# Side-chain swaps in a nanobody against a WGR domain-containing protein

Our target was a WGR domain-containing protein from Phyllobacteriaceae.

Target sequence: MQDKSDPAVIVSDLCSRVTGGGVSVYIQIYRLEHETAWTLEVVDHEGASTVFDDKFETDQAALDAAMRVIEDEGIRTFVDDRSGTLH

Starting nanobody, numbered sequentially along the chain: QVQLQESGGGLVQAGGSLRLSCAASGIIISNDIVAWYRQTPGKQRERIAIILSGGRTYYVDSVKGRFTISRDDAKNTMYLQMNSLIPEDTAVYYCNLIRIRFGPNSEFWGRGTQVTVSS

Modelled complex:
């Protein structure tokens, strides 16, 4: 068995903390090593997460999507809305 | 000053268990990404277990089912429980913490602890 062929997670350097509206959220961007699409997960200050259902072609596209939601709907959508999935 | 200090390494017979600890000082572990790495002489350091922010965990296949990464925020400490050890697990084990920031993230490493598994 070979370690290089085993699935592992790659965490983007674009992971970022965003603060506003009295809260902080953590934009976490990762993918499985054998996959090319990125997962976007936004974690609130209490450790609860919102995972975007769509995958992203690049880590920058994932970051841009998170920032778009913050700009359009406000950062507290990730704290006050606990539906668990955004698009 | 941030420091990570590993402990719990040593010599163990094949089939045995060890629990590694990594105590943090100068930082309070919160929504950080934490991981364990290992390295044998002449090879690249390998990440074997990780806890992402939010708590999701991943393992490489060579340790899956045998090793468990965990954290105890009240003790500001992360752990690696290693069961069913085999000689191929012999390595220096390092803990790693990534603090997610606005701008470049900060990464911290422990100094490492030796684990030796005898056949």

Nothing was measured in a lab: every structure was predicted, and every effect was judged from a computed score for the interface.

## Arginine 56 to asparagine

We began in the nanobody's CDR2, swapping arginine 56 to asparagine, and predicted binding was sharply reduced. Arg56 had formed a salt bridge with Glu41, on a target strand. The mutant could not be placed on the target with confidence. Asparagine is shorter and uncharged, so losing that bridge was the likely cause. The starting sequence remained our working design.

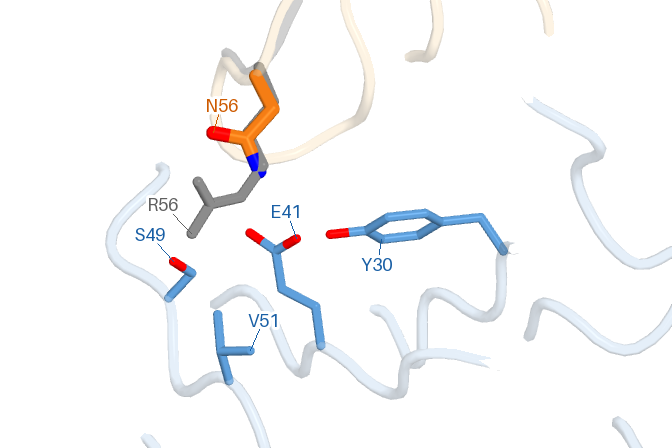
Arginine 56 to asparagine, with the old side chain in gray, the new one in orange, and target residues Tyr30, Glu41, Ser49 and Val51 in blue. Throughout, dashed lines are the polar contacts of just the one model drawn; the discussion ignores those that don't recur across predictions.

## Tyrosine 58 to histidine

Two positions along, tyrosine 58 to histidine was computed to be unfavorable. The tyrosine had rested against the target's Val9, and with histidine no reliable binding arrangement emerged. A smaller, more polar ring plausibly made a poorer partner for a greasy valine, and Tyr58 stayed.

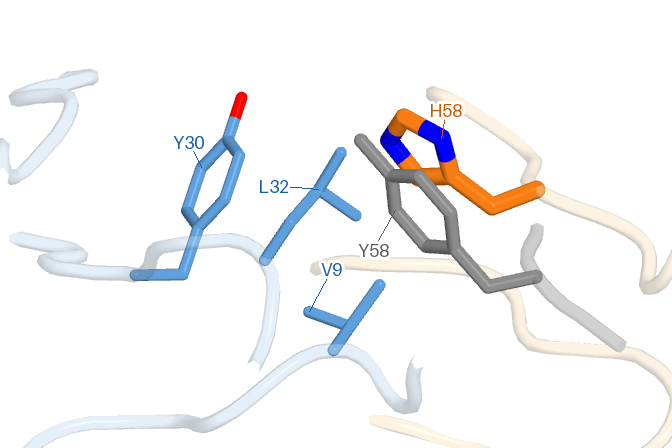
Tyrosine 58 to histidine, beside target residues Val9, Tyr30 and Leu32.

## Serine 53 to histidine

Still in CDR2, serine 53 to histidine gave a mutant expected to be a weaker binder. Ser53 had hydrogen-bonded through its backbone to the target's Gln28. Histidine kept that bond and added packing against the target's Tyr26 and Val43, while the nanobody's Tyr58 picked up the target's Tyr30.

But look at the nanobody's Asn31: it lost both its contact with target Tyr26 and its hydrogen bond to the backbone of target Asp44. The new ring may have gained its place at a neighbor's expense. We kept serine.

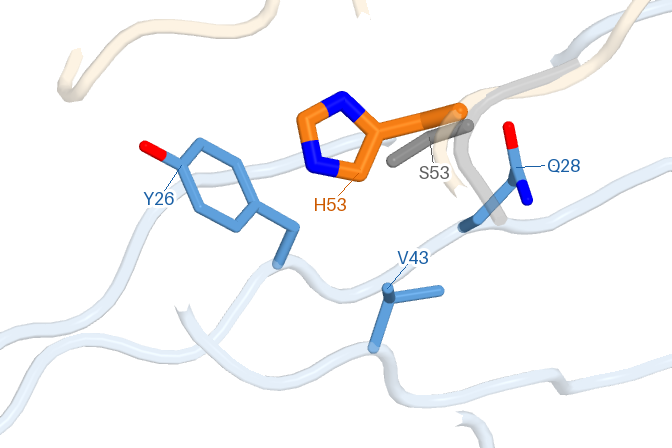
Serine 53 to histidine, with the target's Tyr26, Gln28 and Val43.

## Leucine 52 to phenylalanine

With leucine 52 to phenylalanine, also in CDR2, predicted affinity decreased. Leu52 had lain against Gln28 and Tyr30 on a target strand, whereas the mutant's position on the target was uncertain. Both side chains are hydrophobic, which suggested a problem of shape: a broad, rigid ring may not have fitted where leucine did. The swap was dropped.

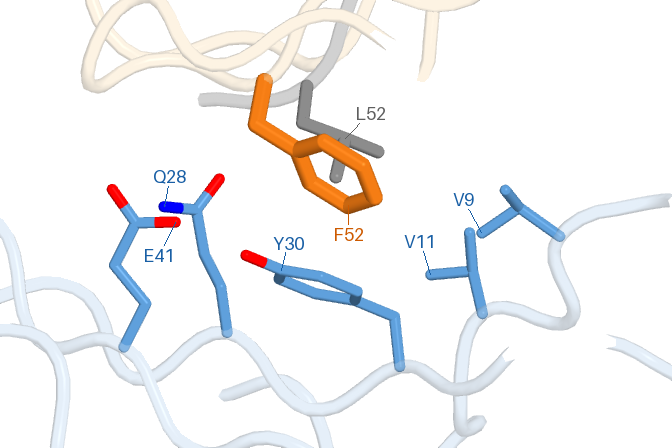
Leucine 52 to phenylalanine, among target residues Val9, Val11, Gln28, Tyr30 and Glu41.

## Glycine 54 to leucine

Swapping CDR2's glycine 54 to leucine was computed to be strongly unfavorable. The glycine had only grazed the target's Val43 and Gly47, yet without it there was no convincing model of the complex. Glycine allows close approach and backbone bends that other residues resist, and either could have mattered here. The working design was unchanged.

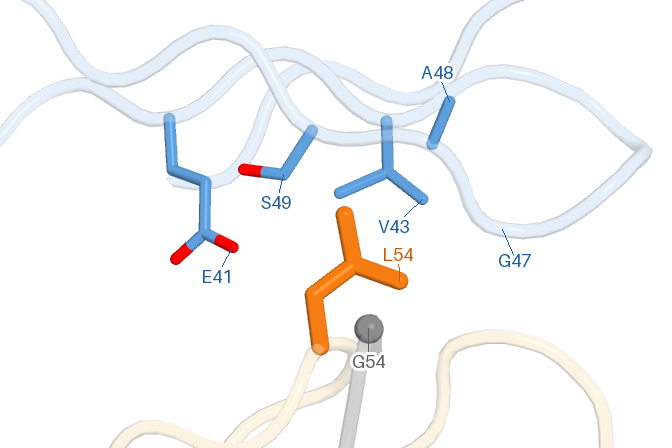
Glycine 54 to leucine, near the target's Glu41, Val43, Gly47 and Ser49.

## Isoleucine 100 to leucine

In CDR3, isoleucine 100 became leucine, and predicted binding was improved. Ile100 had packed against the target's Cys15, Ser16, Arg17 and Tyr26. Leucine kept that packing except at Arg17, to which its backbone now made a hydrogen bond.

The effects spread. The nanobody's Ile33 reached target Cys15, its Leu52 traded target Gln28 for Val11, and its Ser53 gained a further hydrogen bond to Gln28. Leucine branches one carbon farther from the backbone than isoleucine does, which may have let the loops settle more comfortably. This mutant became the working design.

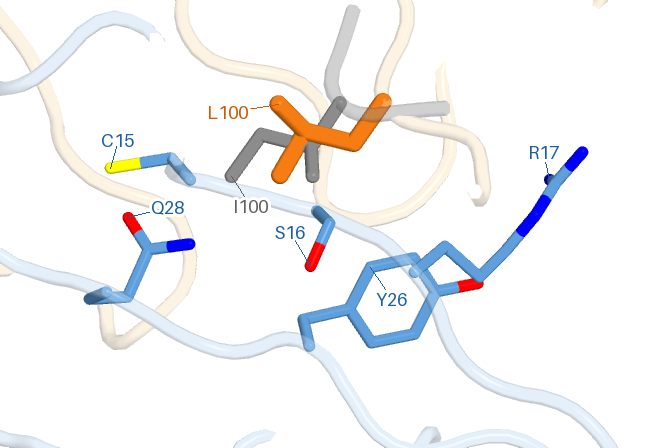
Isoleucine 100 to leucine, with target residues Cys15, Ser16, Arg17 and Tyr26.

## Leucine 100 to proline

At the same position, leucine 100 to proline caused a large decrease in predicted affinity. Leucine had supplied packing on target Cys15, Ser16 and Tyr26, plus the backbone bond to Arg17; the proline mutant had no dependable pose. Proline has less reach, restricts the backbone and lacks an amide hydrogen, all plausible handicaps beside a target strand. Leu100 was retained.

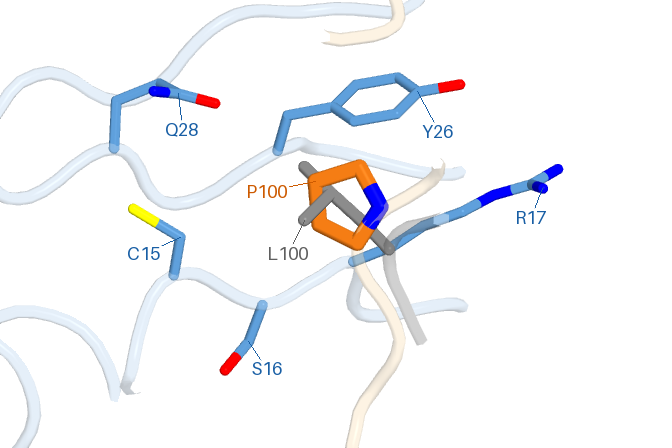
Leucine 100 to proline, with the target's Cys15, Ser16, Arg17 and Tyr26.

## Arginine 99 to proline

Next door in CDR3, arginine 99 to proline was far inferior by the score. Arg99 had sat close to the target's Arg17, so you might have expected removing a positive charge to help. Proline, however, made no consistent target contact. Elsewhere, the nanobody's Asn31, Ile33 and Leu52 lost their packing on target Tyr26, Cys15 and Val11, respectively. A distorted loop probably outweighed any relief from repulsion, and arginine stayed.

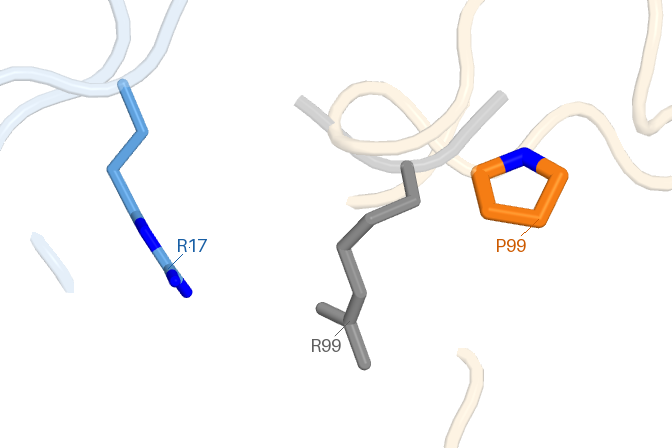
Arginine 99 to proline, next to the target's Arg17.

## Arginine 56 to leucine

Back in CDR2, predicted binding was reduced when arginine 56 was swapped to leucine. In the working design, Arg56 packed against target Glu41, formed its salt bridge there and hydrogen-bonded to target Tyr30. Leucine merely brushed those residues. A hydrocarbon side chain could replace neither polar interaction, which likely explained the decline, and we kept arginine.

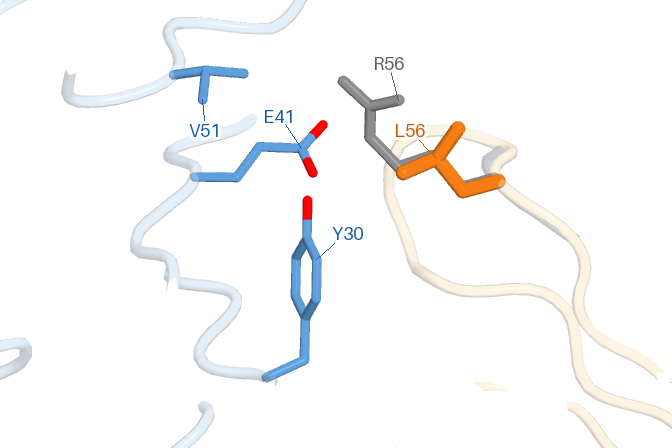
Arginine 56 to leucine, facing target residues Tyr30, Glu41 and Val51.

## Phenylalanine 102 to tryptophan

Phenylalanine 102 to tryptophan, in CDR3, left predicted binding essentially unchanged. Phe102 had made a backbone-to-backbone hydrogen bond with target Arg17 and packed on target Val18 and on Met67, in a helix. Tryptophan preserved all of this and also touched target Ser16. The site apparently had room for either ring, but the extra contact brought no clear benefit, so phenylalanine remained.

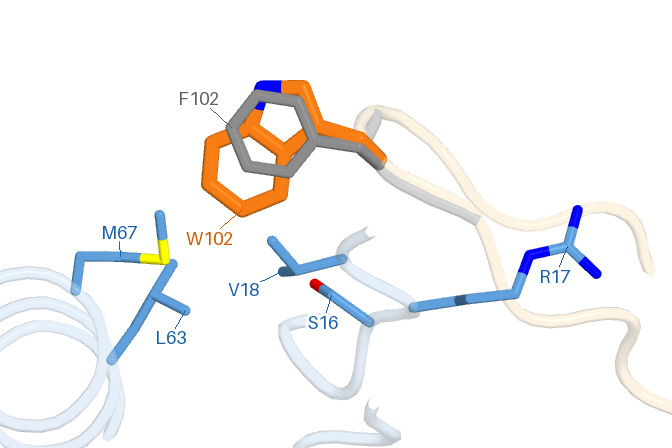
Phenylalanine 102 to tryptophan, with the target's Ser16, Arg17, Val18 and Met67.

## Arginine 56 to serine

The mutant with arginine 56 changed to serine was expected to be a weaker binder. Where arginine had engaged the target's Tyr30 and Glu41, serine held no lasting contact. Its hydroxyl can form hydrogen bonds, but it carries no charge and was probably too short to reach these partners. We did not carry it forward.

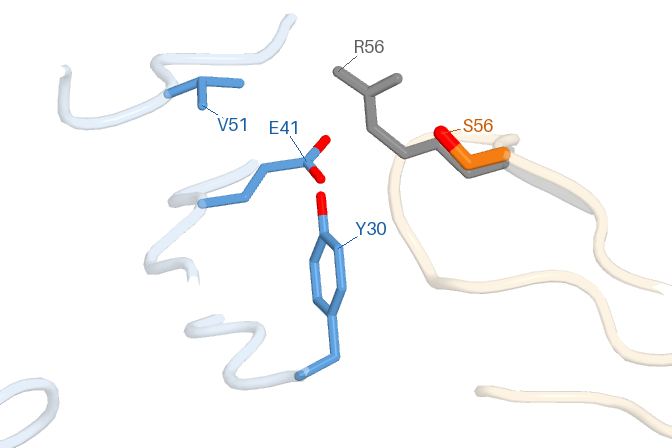
Arginine 56 to serine, opposite target residues Tyr30, Glu41 and Val51.

## Asparagine 31 to tryptophan

In CDR1, asparagine 31 became tryptophan, and predicted affinity increased. In the working design, Asn31 had packed on target Tyr26 and hydrogen-bonded to the backbone of target His45. Tryptophan kept both interactions and spread across His45, Glu46 and Gly47, where a target loop runs into a strand. Over in CDR3, Asn105 gained a hydrogen bond to the backbone of target Asp13.

The broad indole ring probably helped by covering more surface while preserving the existing polar contact. Trp31 joined Leu100 in the working design.

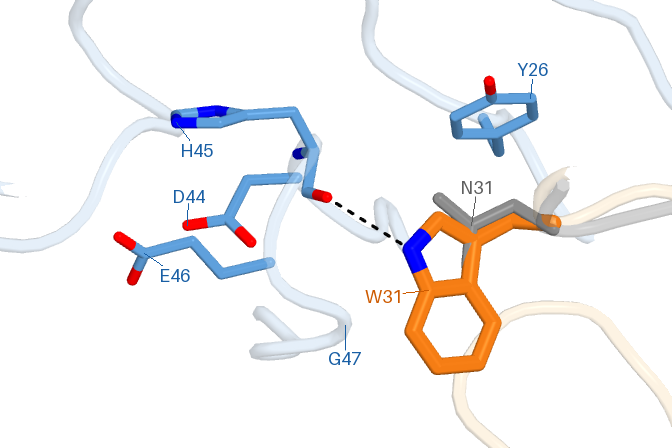
Asparagine 31 to tryptophan, alongside the target's Tyr26, His45, Glu46 and Gly47.

## Glycine 54 to glutamate

On this background, glycine 54 to glutamate greatly reduced predicted binding. Glycine's light touch on target Val43 and Gly47 gave way to a complex that could not be modelled with confidence. The target's nearby Glu41 might have repelled the new charge, but neutral leucine had also fared badly here. Crowding or backbone strain fitted both results better, and glycine stayed.

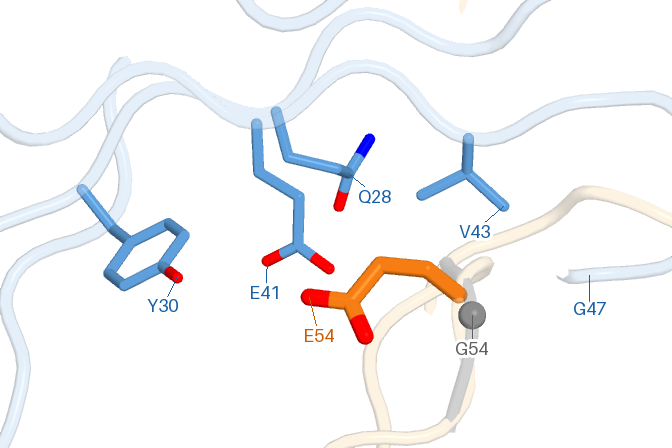
Glycine 54 to glutamate, laid onto the earlier design's pose, near target residues Glu41, Val43 and Gly47.

## Arginine 56 to isoleucine

Arginine 56 to isoleucine was computed to be highly unfavorable. Arginine's hydrogen bond to target Tyr30 and salt bridge with Glu41 were replaced by only glancing contact, and the nanobody's Ser53 lost its packing on target Val43. Removing the charged anchor seemed to loosen more of CDR2 than that position alone. The swap was set aside.

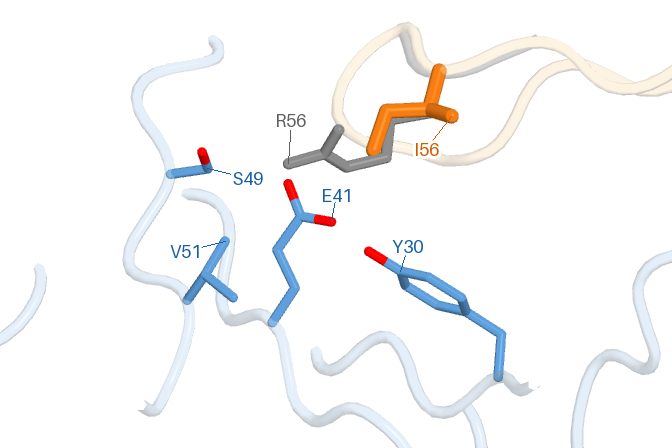
Arginine 56 to isoleucine, with the target's Tyr30, Glu41, Ser49 and Val51.

## Tyrosine 58 to leucine

Changing tyrosine 58 to leucine gave a mutant expected to be a much weaker binder. Tyrosine had still been packing on target Val9, and leucine yielded no trustworthy pose. Taken with the histidine result, this suggested that neither a greasy side chain nor a small aromatic ring was enough. Tyrosine's length, broad face or hydroxyl may have mattered, and we kept it.

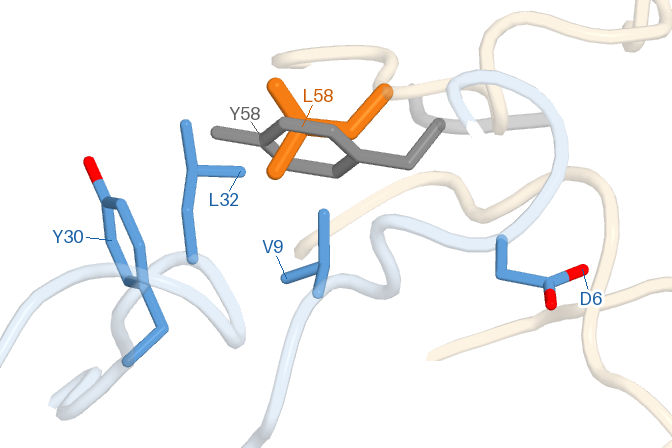
Tyrosine 58 to leucine, near target residues Asp6, Val9, Tyr30 and Leu32.

## Arginine 56 to leucine, with Trp31 present

Arginine 56 to leucine came up again, now alongside Trp31, and was far inferior by the score. As before, leucine scarcely reached target Tyr30 and Glu41, where arginine had made its polar bonds. This time the nanobody's Ser53 also came away from target Val43, which may have contributed to the larger penalty. Arg56 stayed.

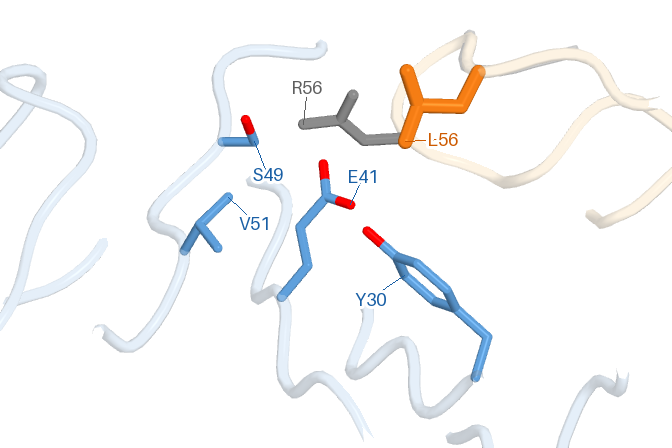
Arginine 56 to leucine in the Trp31 design, with target residues Tyr30, Glu41, Ser49 and Val51.

## Asparagine 105 to isoleucine

With asparagine 105 swapped to isoleucine in CDR3, predicted affinity decreased steeply. Asn105 had hydrogen-bonded to the backbone of Asp13 and Cys15, in a target loop. Isoleucine's side chain cannot make such bonds, a likely reason that this mutant found no well-defined position on the target. We retained asparagine.

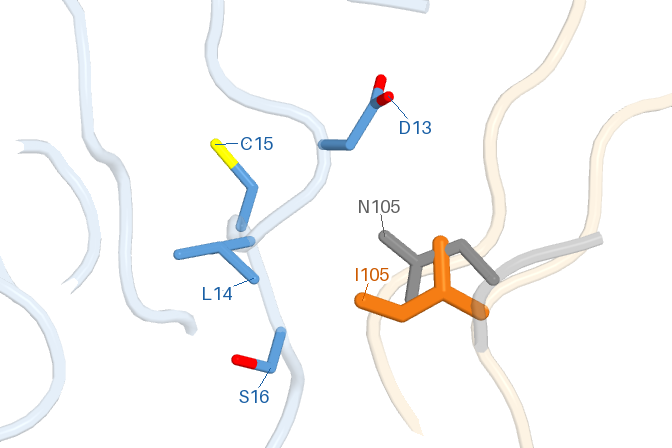
Asparagine 105 to isoleucine, laid onto the earlier design's pose, with the target's Asp13, Leu14, Cys15 and Ser16.

## The resulting design

The best design carried two swaps, isoleucine 100 to leucine and asparagine 31 to tryptophan. It was far superior to the starting nanobody by the score, although its predicted interface was only moderately confident.

Final sequence: QVQLQESGGGLVQAGGSLRLSCAASGIIISWDIVAWYRQTPGKQRERIAIILSGGRTYYVDSVKGRFTISRDDAKNTMYLQMNSLIPEDTAVYYCNLIRLRFGPNSEFWGRGTQVTVSS

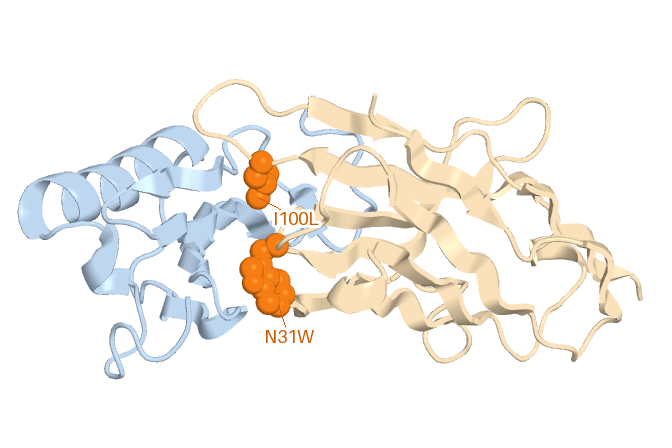
The whole final complex, with the target in pale blue, the nanobody in pale orange, and the side chains that differ from the start as orange spheres.

## What this target wanted from a binder

So what did the predictions favor? In CDR1, they favored a broad tryptophan at 31, covering target Tyr26 and His45 through Gly47. In CDR3, they preferred leucine at 100, against target Cys15 through Arg17 and Tyr26, with the backbone from 100 to 102 bonding to target Arg17. Either phenylalanine or tryptophan suited 102, near target Met67, while 105 favored a polar asparagine able to bond to the target's backbone.

In CDR2, they favored the long, positive Arg56, reaching target Glu41 and Tyr30; every replacement tried was computed to be unfavorable. They also preferred Leu52 against target Val11 and Tyr30, a small Ser53 by target Gln28, glycine at 54 and tyrosine at 58 over target Val9. Framework Arg47 bonded to target Asp6 and the backbone of Val9, though it was never varied.

The predictions argued against added bulk at 52 through 54, proline at 99 or 100, and hydrophobic replacements for the polar anchors at 56 and 105. A larger side chain was favored where it extended the interface and left its neighbors' contacts intact.